A lone tryptophan sits in the first helix of the target, a helix-turn-helix protein from Hydrogenothermaceae, facing a 78-residue minibinder. All structures and binding changes described here come from computer prediction, with nothing measured at the bench.

Target: MNLKEWLEENKYDTERIYYGLLLDLSYYLKEFMIEKGLNKKQLAEKMGVSPAYITKIFSGQNISLKTVSKILSALEIDAGIKLINREKEQINSKKERENLELKQKSKKTLEIVK

Starting binder: GLSEKQENVLEVVRSVKEKNPDVKAYGYAEVDKNGDLVIKVYFIKPKDPEKNQSVKIPADISKEEAEQLAEEIRKILQ

Co-folded model of the target and the binder:
């Protein structure tokens, strides 16, 4: 099985979409915490919850939109959701593809999201 | 070429799953803010969800980088 076939295998699978949304949301909430200079313990204090509860949120387990809203409120961030249609986004990235024709080399540091 | 780089990305996934047979892996292609093609991969460990990983793998990852990345991910998931 090649990469293209592997990517297509579960393209519209509910579980794949679920984990994508959940782990991405956890990542951006962590980025917001870094922006505000808060650690997990401090966020738990602001929310009136245990530190274990915050750890669960960032462990990739399901969280409710009510919980997300309480986190954003405690962070004092006016955030919203924009769903990205990746198939349309690839089409709209034609400008970036033209920049790739200029042979922009990417030696990006590998990124692991915790 | 494309087929060679595709093998390096898949080798990360295969290498991780070989040493962690309970792990599920999902991926999709995206273009990052610099215009570079990346494969975003989710490694899911159902019994240990705190070990779940989201990893961005450059589509042009070298064999050596893929081997190093696979080793790092295997350690996290163990």
């Amino acid at each position: 099985m090649n990469l293209k076939e592997w990517l297509e295998e579960n393209k519209y699978d509910t579980e794949r979409i679920y984990y994508g949304l959940l782990l991405d949301l956890s990542y951006y909430l962590k980025e917001f915490m870094i922006e505000k200079g808060l650690n997990k313990k401090q966020l738990a204090e602001k929310m009136g919850v245990s530190p274990a509860y915050i750890t669960k949120i960032f462990s990739g387990q399901n969280i409710s939109l009510k919980t997300v809203s309480k986190i954003l409120s405690a962070l004092e961030i006016d955030a919203g959701i924009k769903l990205i249609n990746r198939e349309k986004e690839q089409i709209n990235s034609k400008k970036e593809r033209e920049n790739l024709e200029l042979k922009q080399k990417s030696k990006k540091t590998l990124e692991i999201v915790k | 070429g494309l087929s060679e780089k595709q093998e390096n990305v898949l080798e990360v996934v295969r290498s991780v799953k070989e040493k962690n047979p309970d792990v599920k892996a999902y991926g999709y292609a995206e273009v990052d803010k610099n215009g570079d093609l990346v494969i975003k991969v989710y490694f899911i460990k159902p019994k240990d969800p705190e070990k779940n990983q989201s990893v961005k793998i450059p589509a042009d990852i070298s064999k050596e980088e893929a081997e190093q990345l696979a080793e790092e991910i295997r350690k996290i998931l163990q």

The binder's first helix lies against target Leu3 and Trp6, while its strands run past target Arg16 through Asp24. Each mutant is built on, and compared with, the working design, the best so far. Substitutions always refer to the binder, and the residues they contact belong to the target.

## D36V+P58Y

Binder Asp36 rests against target Ser106, while Pro58 has no steady partner. The modelled interaction gets much weaker, and no reliable pose emerges. Without one, the cause is unclear, though either change might disturb the binder's strands.

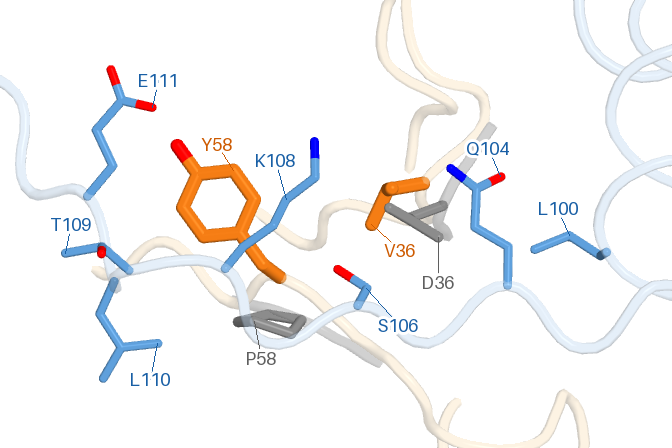
D36V+P58Y laid onto the earlier pose near target Leu100, Ser106 and Leu110, with old side chains gray, new ones orange and target residues blue. Throughout, dashed lines are the polar contacts of just the one model drawn; a bond that most other predictions lack is treated as absent in the text.

## Y26F+P49Y

Binder Tyr26 lies against target Asn10, Glu15 and Arg16, hydrogen bonding to Glu15; Pro49 grazes Ser59 through Gln61. Predicted binding is essentially unchanged. Phe26 retains Glu15 and Arg16 without the hydrogen bond, and Tyr49 meets Ser59 and Gln61. The hydroxyl may be dispensable, or the changes may offset each other.

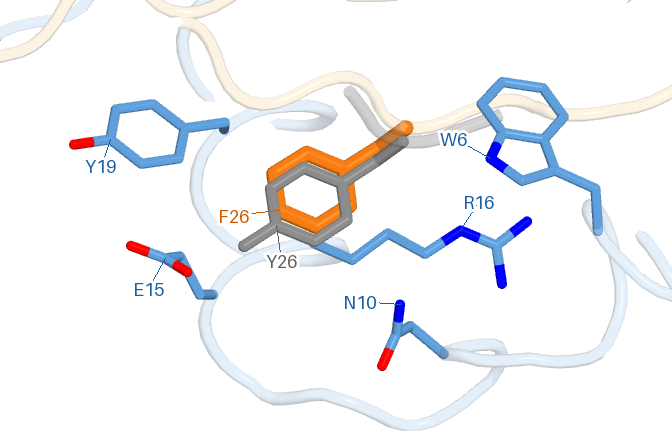
Y26F beside target Asn10, Glu15 and Arg16.

## Q6M+Q53S

Binder Gln6 leans on target Leu3, and Gln53 brushes Leu23 and the chain's end. The modelled interaction holds steady. Met6 keeps Leu3, Ser53 only skims Leu23, and binder Val31 loses target Ser93. Neither glutamine appears essential.

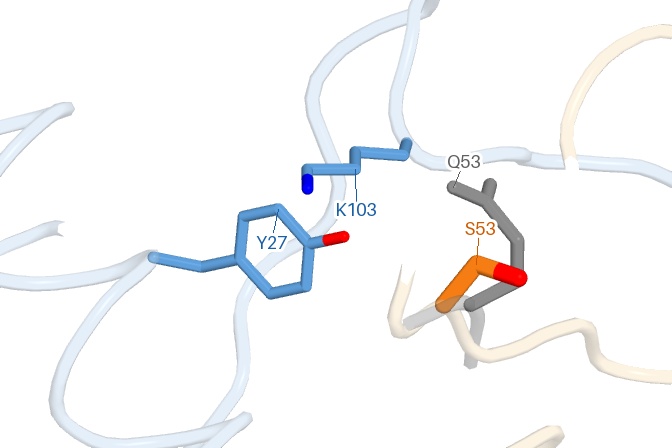
Q53S with the old binder laid onto the new pose, showing target Tyr27 and Lys103.

## G27E+N52F

The backbone of binder Gly27 hydrogen bonds to target Arg16, and Asn52 touches Leu23. This pair is predicted to impair binding severely, leaving no trustworthy pose. Glutamate may not fit where glycine approaches so closely, but the bulky phenylalanine could also be responsible.

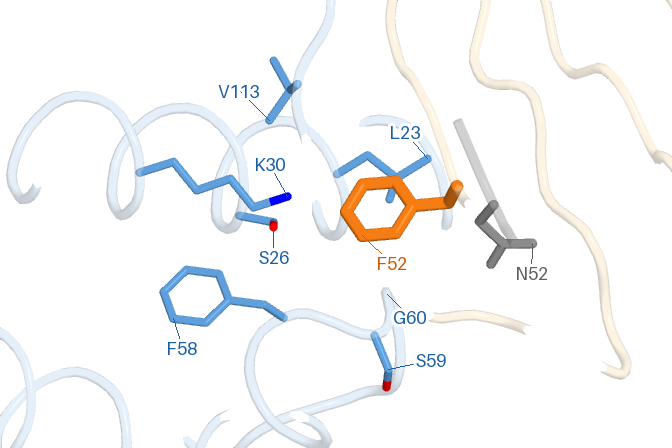
N52F near target Leu23, Phe58 and Ser59.

## L10V+I44V

Binder Leu10 nestles against target Asn2, Leu3 and Trp6; Ile44 meets Tyr19. Predicted binding stays about level. Val10 reaches only Leu3, Val44 keeps Tyr19, and binder Tyr26 stops packing against Glu15. Smaller hydrophobic side chains seem adequate at both positions.

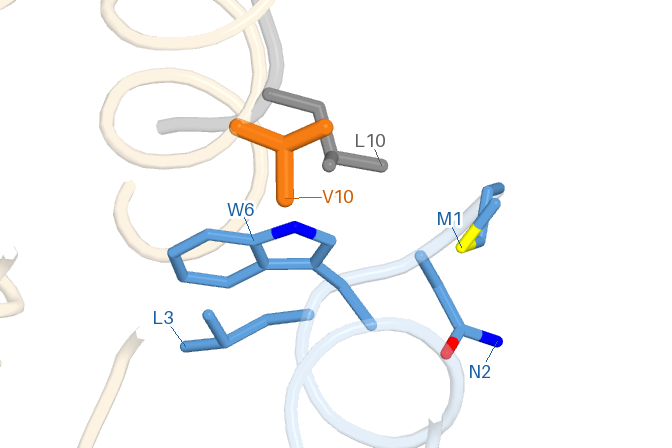
L10V beside target Asn2, Leu3 and Trp6.

## V38G+E65Q

Neither binder Val38 nor Glu65 has a lasting target contact. The modelled interaction is about as strong as before. The pose shifts, but both replacements also lack steady partners, which may explain the tolerance.

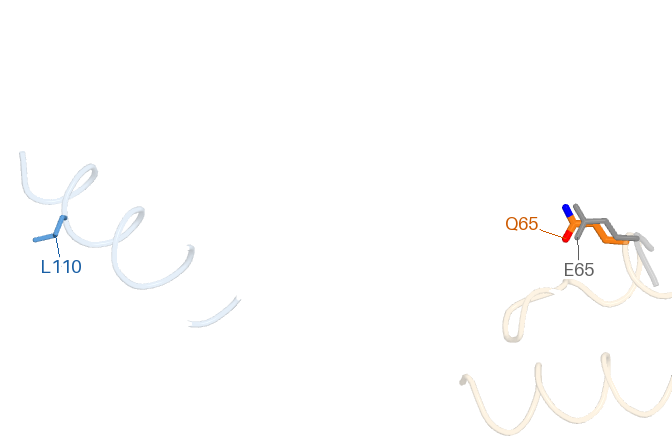
E65Q with target Leu110.

## E11R+Y26F

Binder Glu11 has no steady partner, while Tyr26 contacts target Asn10, Glu15 and Arg16. The mutant is predicted to improve binding and becomes the working design.

Phe26 now lies against Arg16, Tyr19 and Gly20. Without a hydroxyl, the ring may settle more readily against the helix, where glycine leaves room. Yet Y26F brought no gain alongside P49Y, so it cannot take sole credit. Arg11 makes no steady contact and could act indirectly.

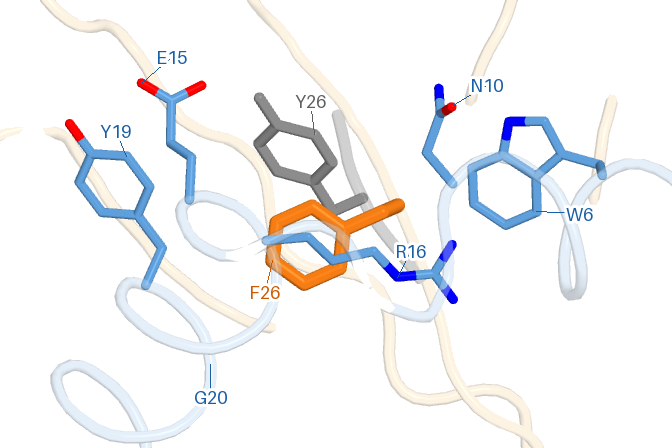
Y26F among target Arg16, Tyr19 and Gly20.

## L10P+F26L

Binder Leu10 covers target Asn2, Leu3 and Trp6, and Phe26 spans Arg16, Tyr19 and Gly20. The modelled interaction weakens sharply. Pro10 keeps only Leu3, and Leu26 meets Glu15 and Arg16. Binder Gly27 loses its bond to Arg16, although Tyr28 gains one to Arg86. Valine was tolerated at position 10 with the same reduced contact, so proline may add harm by distorting the helix.

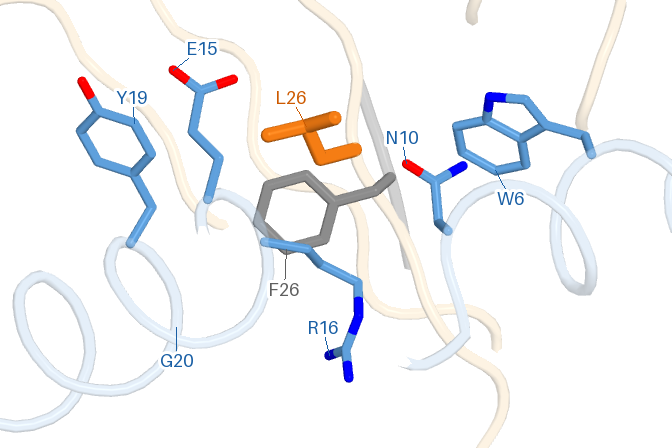
F26L near target Glu15, Arg16, Tyr19 and Gly20.

## F26L+E50I

Binder Phe26 rests on target Arg16, Tyr19 and Gly20, while Glu50 touches Ser59 and shares a backbone hydrogen bond with it. Predicted binding is impaired. Ile50 preserves both contacts, but Leu26 again abandons Tyr19 and Gly20, and binder Gly27 switches its bond from Arg16 to Asn10. The missing ring is the likelier cause.

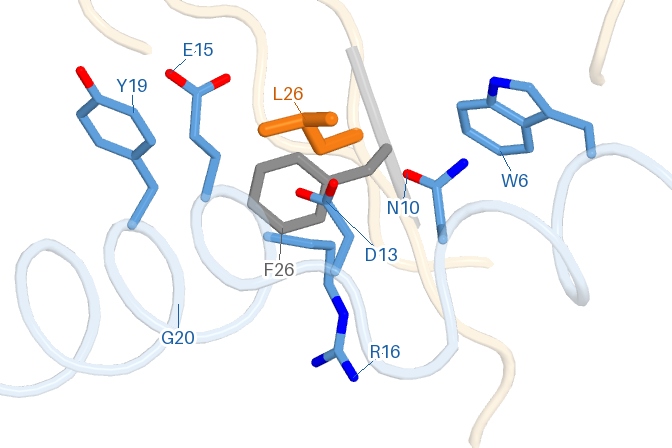
F26L with target Asn10, Glu15, Arg16 and Tyr19.

## G35Y+I44M

Binder Gly35 grazes target Arg97 and Leu100, and Ile44 sits against Tyr19. The modelled interaction gets weaker. Tyr35 settles on Leu100, and Met44 reaches both Tyr19 and Leu23. These added contacts do not explain the loss; the backbone may need glycine's flexibility at position 35.

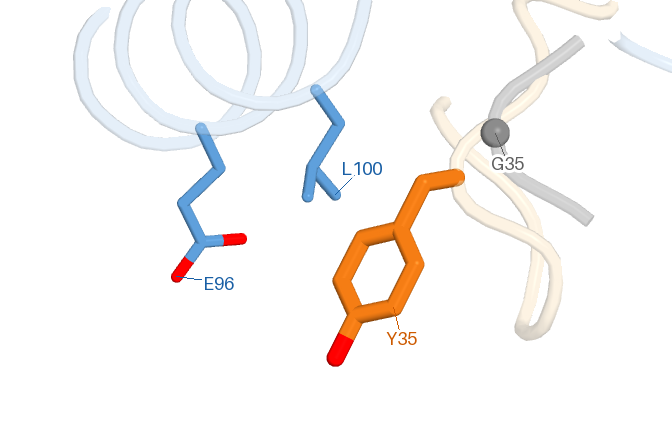
G35Y beside target Glu96 and Leu100.

## Y28R+I39A

Binder Tyr28 lies against target Arg16 and Arg86, and Ile39 against Leu3 and Leu7. Binding is predicted to suffer greatly. Arg28 brings positive charge close to both arginines, while Ala39 scarcely reaches Leu3. The pose shifts, breaking the bonds from binder Gly27 to Arg16 and binder Tyr42 to Asp24. Repulsion and lost hydrophobic packing could both contribute.

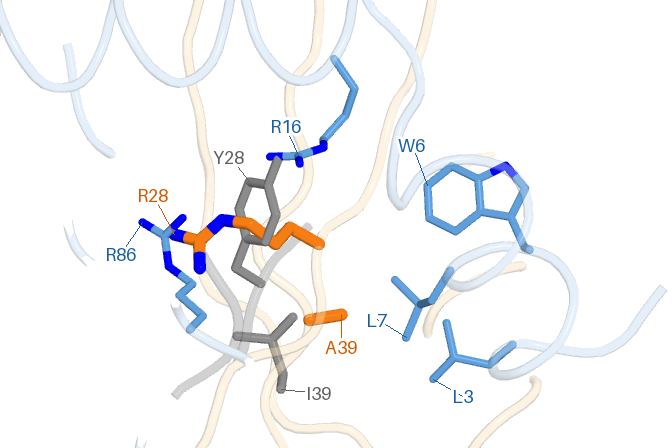
Y28R+I39A near target Leu3, Leu7, Arg16 and Arg86.

## E7S+Q53I

Binder Glu7 lacks a steady partner, and Gln53 just brushes target Leu23. The modelled interaction gets stronger, and both substitutions join the working design. Ser7 grazes Leu3 and Ile53 skims Leu23, too little to explain the gain. Isoleucine's preference for strands might help stabilize the binder.

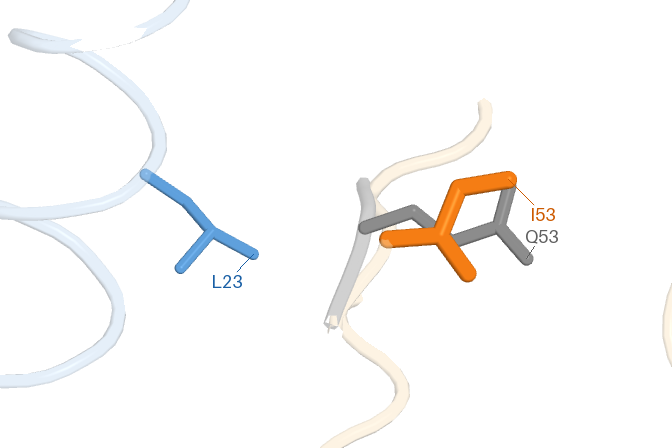
Q53I beside target Leu23.

## L10D+P49N

Binder Leu10 presses against target Asn2, Leu3 and Trp6, and Pro49 now rests on Gly60. The pair is predicted to impair binding heavily. Asn49 keeps Gly60, but Asp10 leaves the patch and only grazes Met1. A carboxylate is probably costly to bury against leucine and tryptophan.

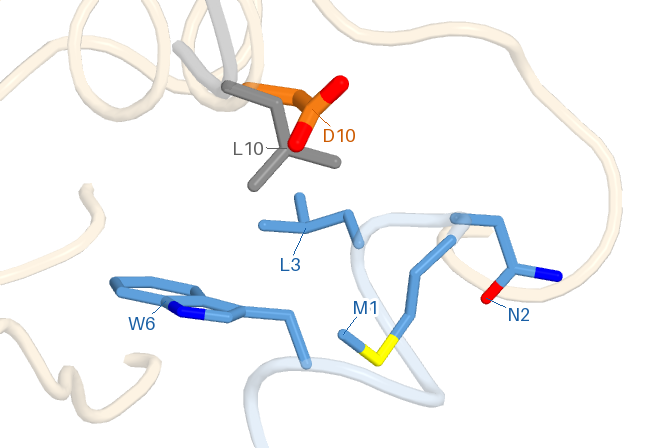
L10D near target Met1, Leu3 and Trp6.

## F26M+N52W

Binder Phe26 covers target Arg16, Tyr19 and Gly20; Asn52 meets Leu23. The modelled interaction becomes far weaker. Met26 touches Glu15, Arg16 and Tyr19 but misses Gly20, while Trp52 keeps Leu23. Binder Tyr28 and Tyr42 gain hydrogen bonds, yet the binder loop at positions 49 and 50 releases Ser59 and Gly60. Tryptophan may crowd that loop, compounding the loss of the ring at 26.

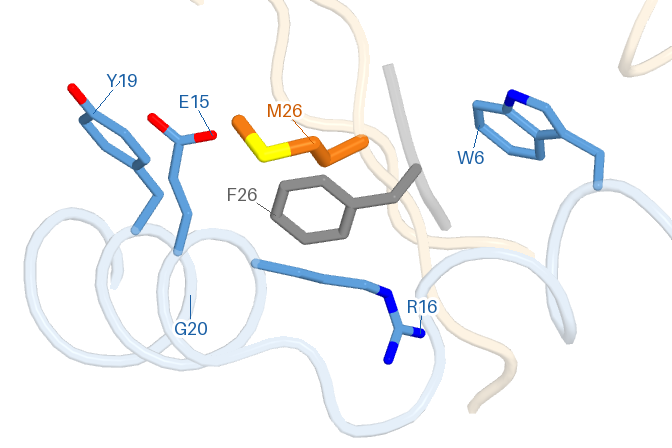
F26M among target Glu15, Arg16, Tyr19 and Gly20.

## S3T+F26S

Binder Ser3 lightly touches target Asn2, and Phe26 sits on Arg16, Tyr19 and Gly20. Predicted binding falls steeply. Thr3 brushes Asn2 and Lys4, while Ser26 retains only Arg16. Serine is probably too small and polar to cover this surface.

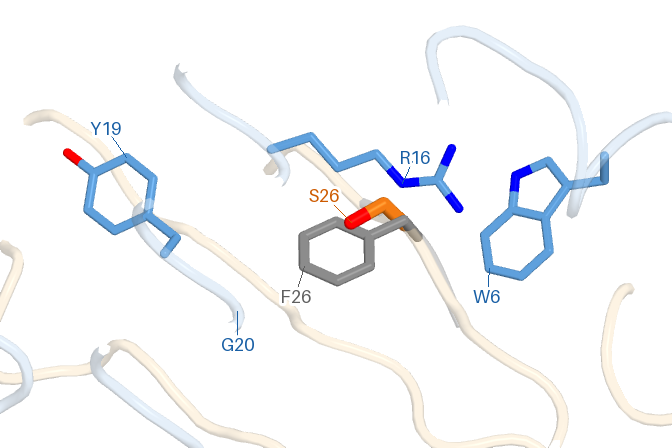
F26S near target Arg16, Tyr19 and Gly20.

## F26M+Y28F

Binder Phe26 contacts target Arg16, Tyr19 and Gly20, while Tyr28 lies against Arg16 and Arg86 and hydrogen bonds to Arg16. The modelled interaction is much weaker. Met26 again trades Gly20 for Glu15, and Phe28 keeps only Arg86. Both the ring at 26 and the hydroxyl at 28 may matter, but their effects cannot be separated.

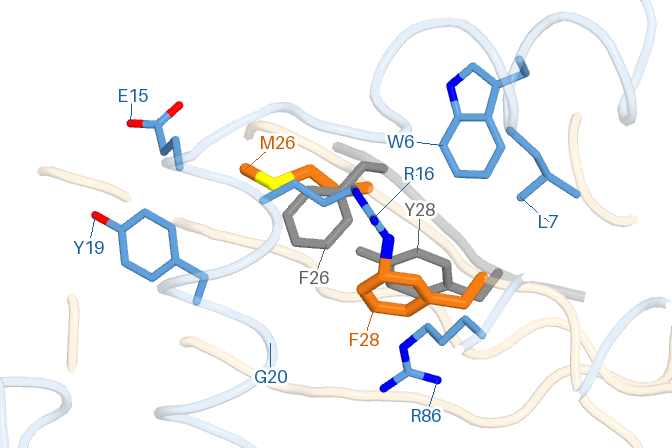
F26M+Y28F with target Arg16, Tyr19, Gly20 and Arg86.

## G27D+E50S

Binder Gly27 and Glu50 make backbone hydrogen bonds to target Arg16 and Ser59, respectively. The mutant is predicted to impair binding markedly. Both bonds survive, but Asp27 pushes against Trp6 and Leu7. Binder Phe26 loses Gly20 and Val9 loses Leu3, though Glu30 gains a salt bridge to Arg86. As with G27E, an acidic side chain probably fits poorly in this tight, hydrophobic space.

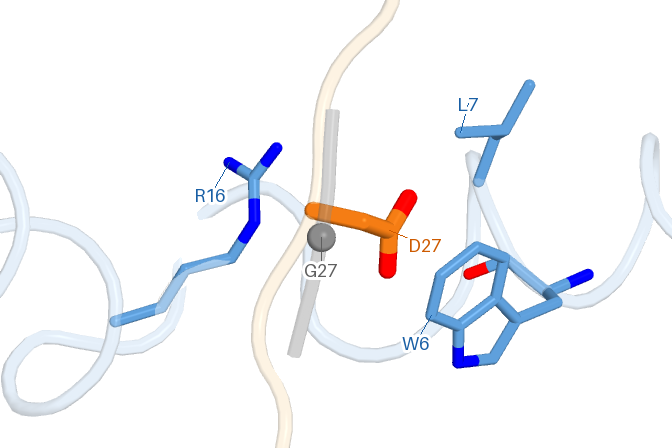
G27D against target Trp6, Leu7 and Arg16.

## What the target wants

The best design carries E7S+E11R+Y26F+Q53I. It is predicted to bind far better than the starting binder, with a confidently modelled interface.

Final binder: GLSEKQSNVLRVVRSVKEKNPDVKAFGYAEVDKNGDLVIKVYFIKPKDPEKNISVKIPADISKEEAEQLAEEIRKILQ

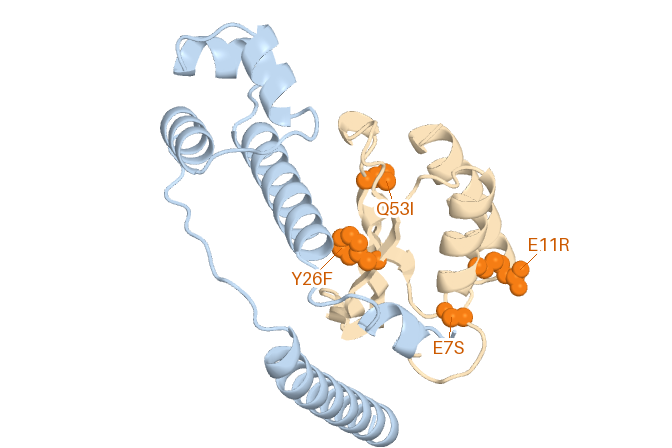
The whole final complex, with the target pale blue, the binder pale orange and side chains that differ from the start as orange spheres.

The predictions favor hydrophobic cover for target Leu3, Trp6 and Leu7, supplied by binder Leu2, Val9, Leu10, Val13, Ile39 and Val41. Position 10 appears to accept valine, but mutants with proline or aspartate there fare badly.

Around target Arg16, they favor an aromatic ring at binder position 26, glycine at 27 and tyrosine at 28. The best design's Phe26 reaches target Tyr19 and Gly20, and every mutant replacing it with leucine, methionine or serine has weaker predicted binding.

Binder Lys40 and Tyr42 offer target Asp24 a salt bridge and a hydrogen bond, though neither was varied. A modest hydrophobic side chain at 44 covers target Tyr19, and the backbone at 50 pairs with target Ser59.

The predictions also argue against acidic residues at binder position 27, positive charge at 28, alanine at 39 and large rings at 35 or 52. Because every mutant carries two substitutions, these preferences remain inferences.